The target was a chemoreceptor zinc-binding domain-containing protein from the Bacteroidota/Chlorobiota group, possibly a single domain of it, with this sequence: MVTKEAIDAALSAHAQWKKRLQDAATNGQSDFEVEIVKKDNECQFGKWLSSLSQEEKNSEDYQKIKTVHAEFHTIAGEILKLAISGQKTDAMKMLEFGGQYGVSTGKLVLALNSWKSKL

The starting binder was an antibody Fv with these heavy and light variable domains: VH: EVQLVESGGGVVQPGGSLRLSCAASGFTFSSYWMHWVRQAPGKGLEWVSVIYPGGSKTYYADSVKGRFSISRDDSKNSLYLQMNSLRTEDTALYYCAKEERLPIRGSPHDDYTLGVWGQGTTVTVSS VL: QSVLTQPPSASGTPGQRVTISCSGSSSNIVLRRVNWYQQLPGTAPKLLIYSNSDRPSGVPDRFSGSKSGTSASLAISGLQSEDEADYYCAAGQDFGRRVFGGGTKLTVL

Co-folded model of the target and the binder:
């Protein structure tokens, strides 16, 4: 069941990633599994999305969220991989203003807030 | 051979202070993340604090934040834990631990674990 | 605060297989790597398993680790009397922080 509380939890959980990725890029190491972070269905929000009814999954809001959430995880995983593979400059470029991280986060936040406004 | 030797433990009253030391040898101390982990008598392991290479950042368990301060002197290959406002629940064996970089099987990436531990130094806080 | 939950005790007889569970969450087990430490009586902890299932040099292959969902498991096959120890799961948290499970005392009967 889609609730404002579930959306708020998703916003909060995904807001933590910028600092985590910046730290990984600065240090060249991370305790996160790159191949798991890239997946959209292993985080708590992704599991919640998978648990929704088929009727809820047919909604335009769900399909938009599924798309932008998957894009966010792909970008976060790519940044993490660059950070821990010695490609600090490339990782930082994706994190800076106007980079791919901000674009993907912006899409996700907008879609989550739009969905929340309809509840 | 990598070695960590803790010292500076003792008996102190609540509200008191102690400074623990960890002497490191056998590796380039300045390049490694260093940790303190404690174990109360008959209890499990509790992570206490970490310090980054060069001392650039420090983090603490909530139970000790504001009271304990981790530091390092890379010229002396030494790690320190300044413990202030001690409480009876701080009574424990305090270990110094070094992060180890270990290859992950089937991956180009590494894991970072607490691979080398000292023998510990005992802190007793009692009235 | 992140919590890793282990049974407080486990037991087995020599030659048998014992498993020790570690229950956690998406933030500490699913997205991150699980390590296991062995602590023999009166000694410092020793790294036993890293990256969920990898063994450091010198750890026998009768020790194995696995991870499924929000749980991790340590299995000890061919149980020996010298395996009697405390076992801790551990995972990273943000910024180099760590969390340990409460520990499991393994008794070899």

The site combined helical and loop surfaces of the target. Helical residues W17, K19, R20, D23 and N27 led into a loop running from G28 to E33. Helical V34, I36, V37, Q44, K47, H73, I84 and S85, with loop residues E42 and C43, completed it. Numbering is sequential along each chain and follows no antibody scheme. All structures and binding effects described here were predicted by computation, and none was measured.

In the starting model, light L31, R32 and R33 of CDR-L1 lay against the target loop, light N52 hydrogen-bonded to target E33, and light D94 formed a salt bridge with target R20. The heavy chain met target D23, N27, Q29 and I84. Each variant was compared with its parent, the best design up to that point, beginning with this Fv.

Light R33N + D94Y ranked far lower than the parent. Light R33 had hydrogen-bonded to the backbone of target S30 and F32 while resting against D31 and E33, and light D94 had paired with target R20. The variant could not be placed with confidence, so its contacts were unknown. Asparagine lacks the reach of arginine and tyrosine lacks the charge of aspartate, so either mutation could have been responsible.

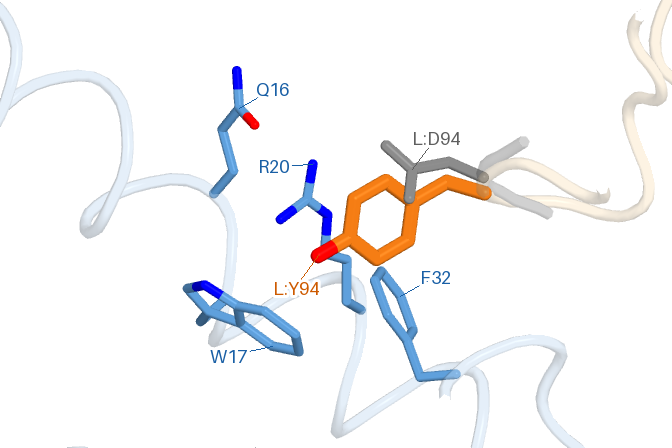
Light D94Y, overlaid on the parent's pose, with the old side chain in gray, the new one in orange, and target Q16, W17, R20 and F32 in blue. Each close-up shows one of several predicted models, with close polar atoms joined by dashes; the discussion ignores those that don't recur across predictions.

Light N52L was much less likely to bind, by the model. In CDR-L2, the asparagine had made a hydrogen bond to target E33, and with leucine no reliable complex emerged. Leucine is similar in size but has no polar group to offer a carboxylate, which suggested that this position needed a hydrogen-bond donor.

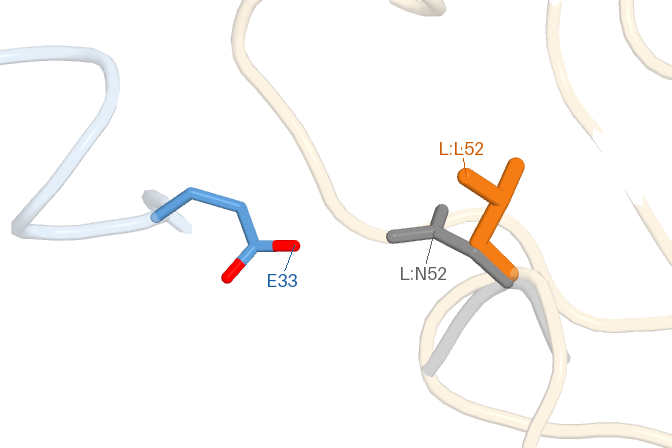
Light N52L beside target E33, with the variant superimposed on the parent's pose.

Heavy H109D + light R32H came out far behind in the prediction. Heavy H109, in CDR-H3, had leaned on target I84. Light R32 had touched target D31 and F32, although it sat near the like charge of target R20. The model found no convincing arrangement for the variant. Any relief of that repulsion may have been outweighed by lost packing, or by the cost of putting aspartate beside a hydrophobic isoleucine.

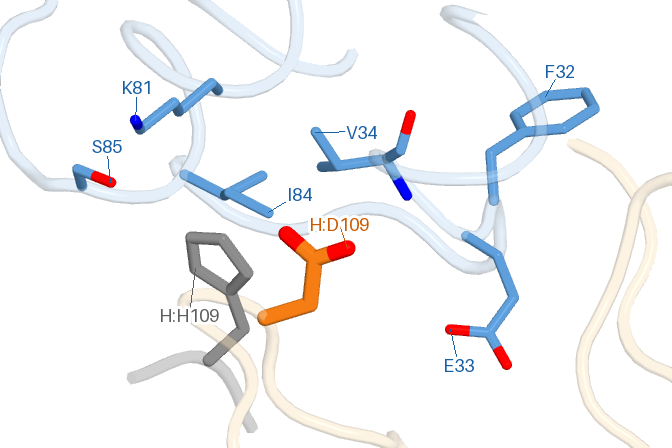
Heavy H109D, laid onto the parent's pose, among target F32, E33, V34, K81, I84 and S85.

Light L31Y scored above the parent and took its place. Leucine had packed against target F32 and shared a backbone hydrogen bond with E33. Tyrosine kept both interactions, extended to target W17, I36, V37 and C43, and hydrogen-bonded to the C43 backbone. Elsewhere, light framework residue K67 gained a salt bridge to target E33, while light R32 lost its contact with target D31. One possible reading was that the longer side chain reached a largely hydrophobic patch that leucine had left unused, though the shifts around it may also have contributed.

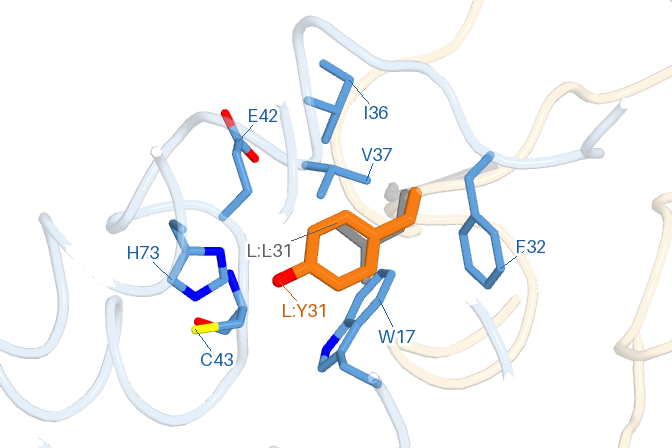
Light L31Y with target W17, F32, I36, V37, E42, C43 and H73.

Heavy Y52H + light N52Y, made on the parent now carrying light Y31, was expected to reduce affinity sharply. In this parent, heavy Y52 of CDR-H2 only grazed target D23 and N27, whereas light N52 still bonded to target E33. The variant's binding mode was uncertain. Since replacing light N52 alone had already been costly, that mutation was the likelier cause, but the histidine could not be cleared.

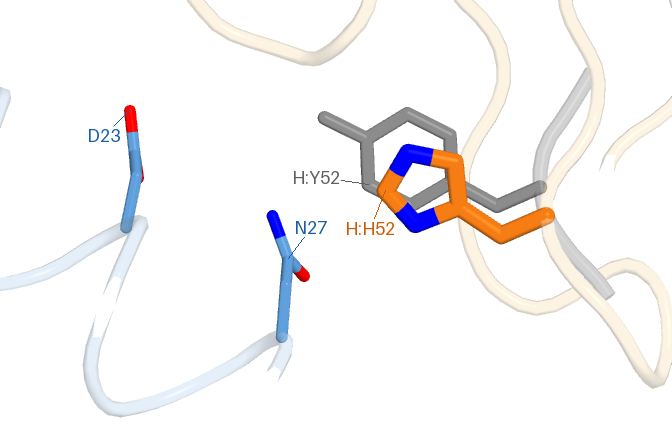
Heavy Y52H next to target D23 and N27.

Light R32L + D94I scored far below the parent. Both original residues lay near target R20, the arginine as a like charge that also touched target F32, and the aspartate as a salt-bridge partner. No dependable structure showed where the replacements went. Making both hydrophobic removed an attraction along with a repulsion, and probably left target R20 facing a surface unable to balance its charge.

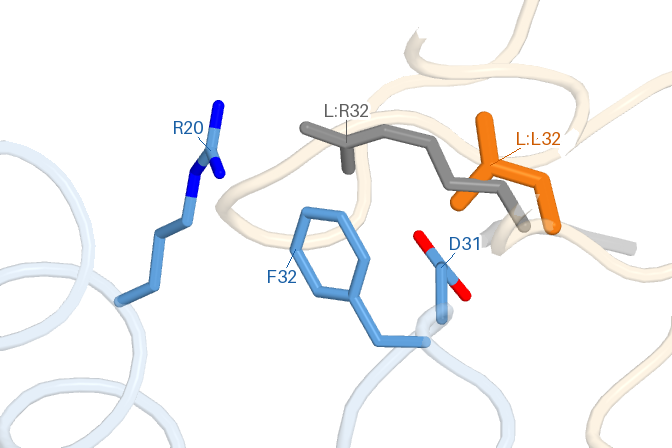
Light R32L with target R20, D31 and F32.

With light G92K, the design ranked far lower. This CDR-L3 glycine had made only marginal contact with target D31, and the lysine variant gave no trustworthy pose. A lysine near an aspartate looks attractive on paper, but glycine fits tight spaces and adopts backbone angles that other residues resist. Crowding or a distorted loop was plausible, although the contacts did not settle the matter.

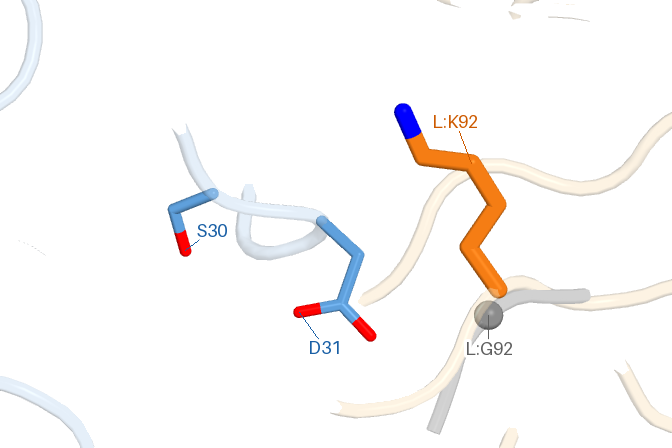
Light G92K near target S30 and D31.

Light D94T came out far behind the parent in the prediction. This mutation removed the salt-bridge partner of target R20 and changed nothing else, and the model could no longer dock the Fv confidently. Threonine is small and polar but neutral, so the result pointed to a need for the carboxylate.

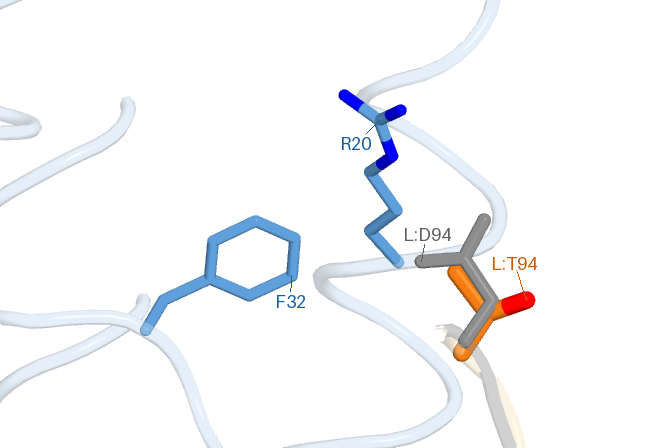
Light D94T, superimposed on the parent's pose, with target R20 and F32.

Light D94Q made binding much less likely, by the model. Glutamine is longer and more flexible than threonine and can accept a hydrogen bond from arginine, yet with the salt bridge to target R20 gone, the complex was again unresolved. Tyrosine, isoleucine, threonine and glutamine differ widely in shape, so their shared lack of negative charge was the simplest explanation, with the single mutations giving the clearest evidence.

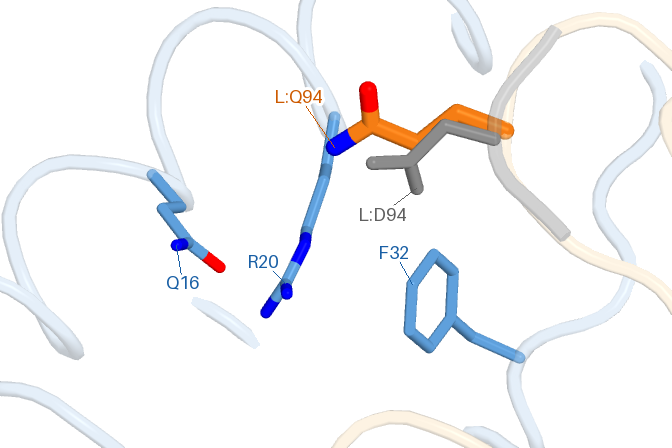
Light D94Q with target Q16, R20 and F32.

Heavy Y52R + light Y31L ranked far lower than the parent. Heavy Y52 had only brushed target D23 and N27, while light Y31 had covered the patch around target W17 and bonded to the C43 backbone. The variant had no well-defined pose. Restoring leucine undid the earlier gain, but it also made this sequence simply the starting Fv with heavy Y52R. Because the starting Fv had formed a defined interface, the arginine probably did harm of its own, despite the nearby acidic target D23.

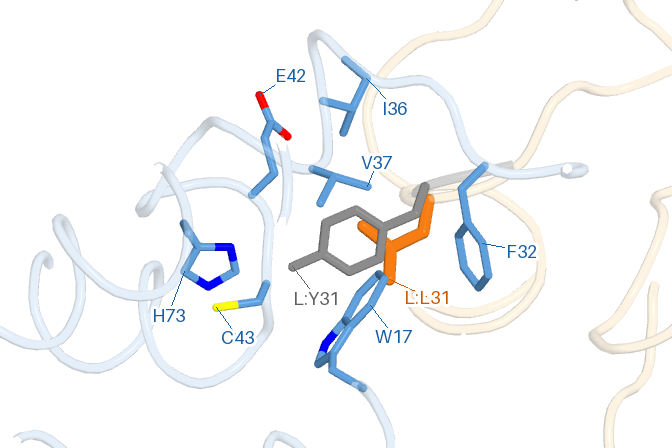
Light Y31L, overlaid on the parent's pose, with target W17, F32, I36, V37, E42, C43 and H73.

Heavy E99L + light V30G was expected to enhance affinity, and both mutations joined light Y31 in the new parent. Heavy E99, in CDR-H3, had hydrogen-bonded to target Q29, which leucine scarcely reached. Light V30 had rested on target E42, whereas glycine just skimmed I36. Elsewhere, heavy K57 regained its salt bridge to target D23 and light R32 its contact with target D31, while light Y31 lost its hydrogen bond to target C43.

Both mutated positions gave up contacts, so local interactions did not explain the gain. Glycine may have let CDR-L1 settle differently, or removing a charge from CDR-H3 may have lowered the cost of shedding water. Neither mutation was tried alone, so the credit belonged to the pair.

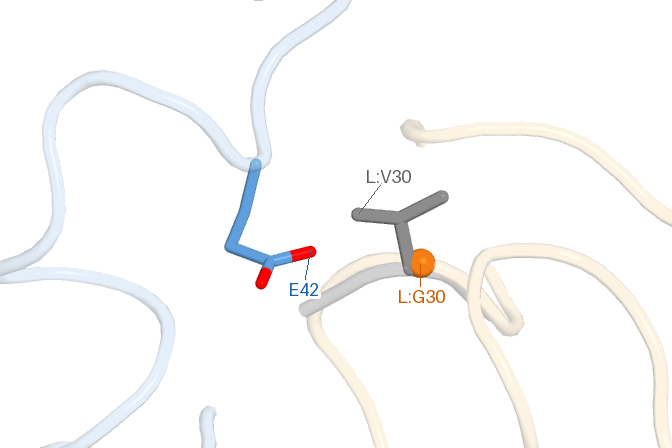
Light V30G beside target E42.

Light Q93H ranked about level with the parent and was not kept. Glutamine and histidine alike made only glancing contact with target D31. Although it lay between the sensitive light G92 and D94, this side chain appeared to contribute little to the interface.

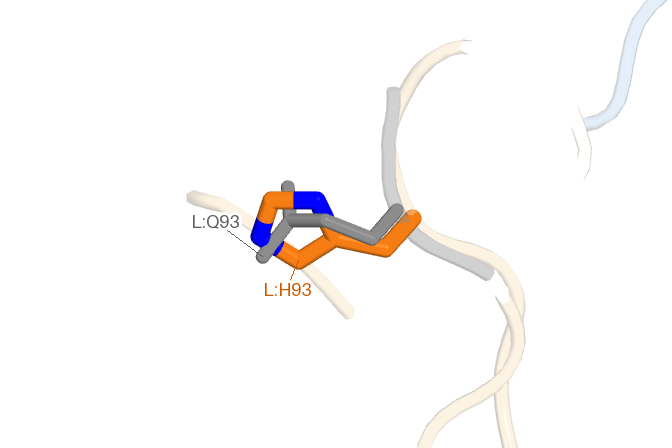
Light Q93H, with no target residue close enough to be drawn.

Heavy Y52K left predicted affinity essentially unchanged, and the parent stayed. In this parent the tyrosine hydrogen-bonded to target D23, and lysine bonded to N27 instead. Heavy K57 and light F95 both lost their contacts with target D23, while light R33 gained a backbone hydrogen bond to target D31. These changes may have roughly cancelled. The tolerance of lysine also suggested that positive charge alone did not account for the earlier arginine result, although the backgrounds differed.

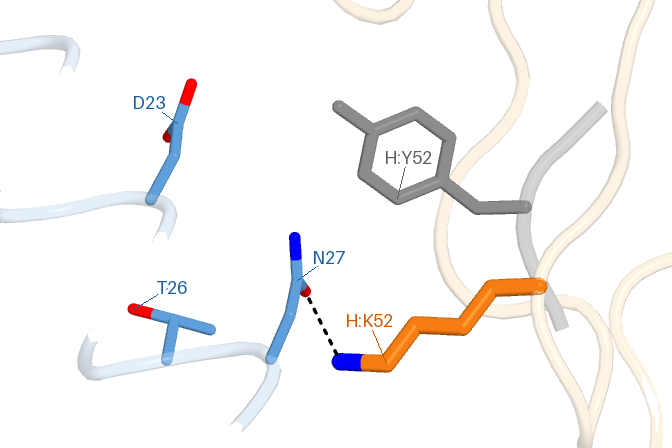
Heavy Y52K with target D23, T26 and N27.

Light Y31A scored about the same as the parent and was not carried forward. Alanine retained the contact with target F32 and the backbone hydrogen bond to E33, but gave up W17, I36, V37 and C43. The contacts did not explain why so much packing could go at so little cost. In the background containing light G30 and heavy L99, where tyrosine no longer bonded to target C43, the ring's packing may only just have paid for accommodating its bulk and hydroxyl.

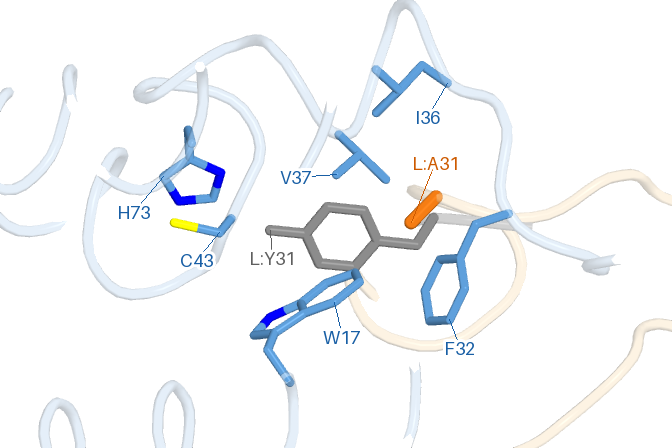
Light Y31A with target W17, F32, I36, V37, C43 and H73.

Light Y31M came out ahead in the prediction and became the parent. Methionine touched target W17, F32, I36, V37 and C43, as tyrosine had, and preserved the backbone bond to E33. Nearby, light R33 added a backbone hydrogen bond with target D31. Methionine reaches farther than leucine or alanine and is more pliable than tyrosine, so it may have covered the patch while letting CDR-L1 lie more snugly along the target loop.

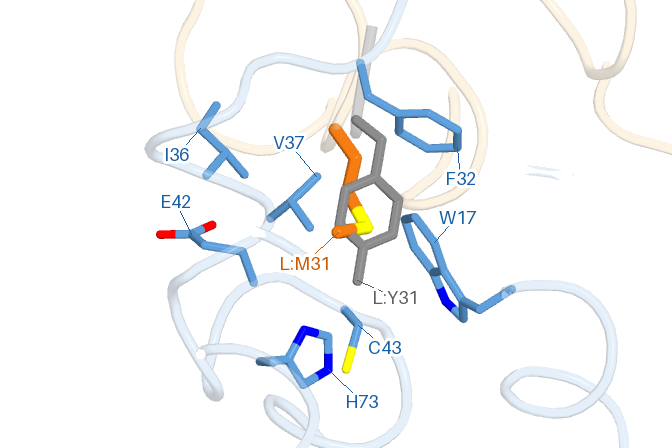
Light Y31M among target W17, F32, I36, V37, E42, C43 and H73.

Heavy H109I + light M31W scored far below that parent. Isoleucine still met target I84, as histidine had. Tryptophan kept target W17, F32 and C43 and the backbone bond to E33, but lost I36 and V37. Light R33 also lost its backbone bond to target D31, while light F95 picked up a contact with target R20. The rigid indole may have fitted the patch poorly, but the heavy-chain mutation could have contributed as well.

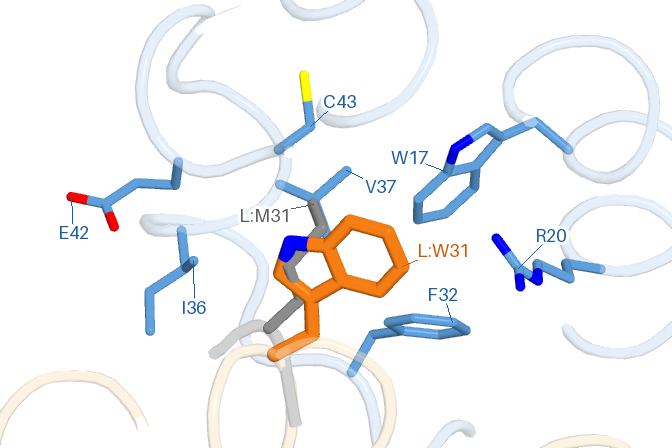
Light M31W with target W17, R20, F32, I36, V37, E42 and C43.

The best design overall carried heavy E99L + light V30G + light L31M relative to the starting Fv. It ranked far higher than the start, and its interface was predicted with confidence. Its sequence was: VH: EVQLVESGGGVVQPGGSLRLSCAASGFTFSSYWMHWVRQAPGKGLEWVSVIYPGGSKTYYADSVKGRFSISRDDSKNSLYLQMNSLRTEDTALYYCAKLERLPIRGSPHDDYTLGVWGQGTTVTVSS VL: QSVLTQPPSASGTPGQRVTISCSGSSSNIGMRRVNWYQQLPGTAPKLLIYSNSDRPSGVPDRFSGSKSGTSASLAISGLQSEDEADYYCAAGQDFGRRVFGGGTKLTVL

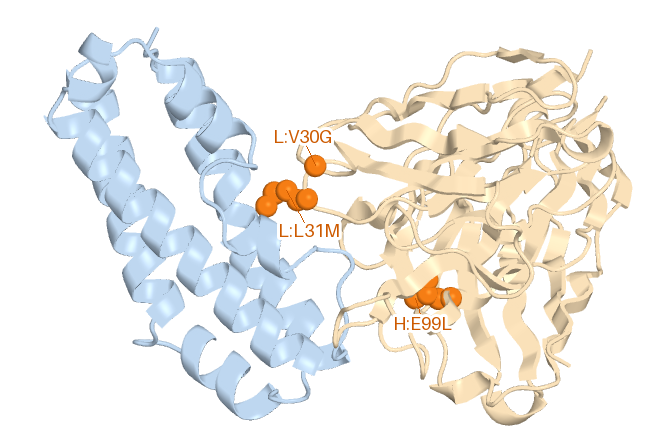
The whole final complex, with the target in pale blue, the binder in pale orange, and the side chains that differ from the start as orange spheres.

Against this target, the predictions favored a binder whose CDR-L1 followed the target loop from S30 to E33, with backbone hydrogen bonds from light positions 31 and 33. At light 31 they preferred flexible, hydrophobic methionine, reaching target W17, F32, I36, V37 and C43. They also favored aspartate at light 94 opposite target R20, a hydrogen-bonding asparagine at light 52 opposite target E33, and glycine at light 92. Light G30 and heavy L99 were favored as a pair. In the final model, heavy K57, light K67 and light R98 supplied positive partners for target D23, E33 and D31, respectively, while heavy W33 and Y112 lay against target Q29, though none of these was mutated.

The predictions argued against neutralizing light D94, making light N52 hydrophobic, or putting a long charged residue at light 92. Replacements of light R32, light R33 and heavy H109, and tryptophan at light 31, appeared only in poorly ranked pairs, so they warranted caution without being individually to blame. Histidine at light 93 and lysine at heavy 52 were tolerated but brought no predicted gain.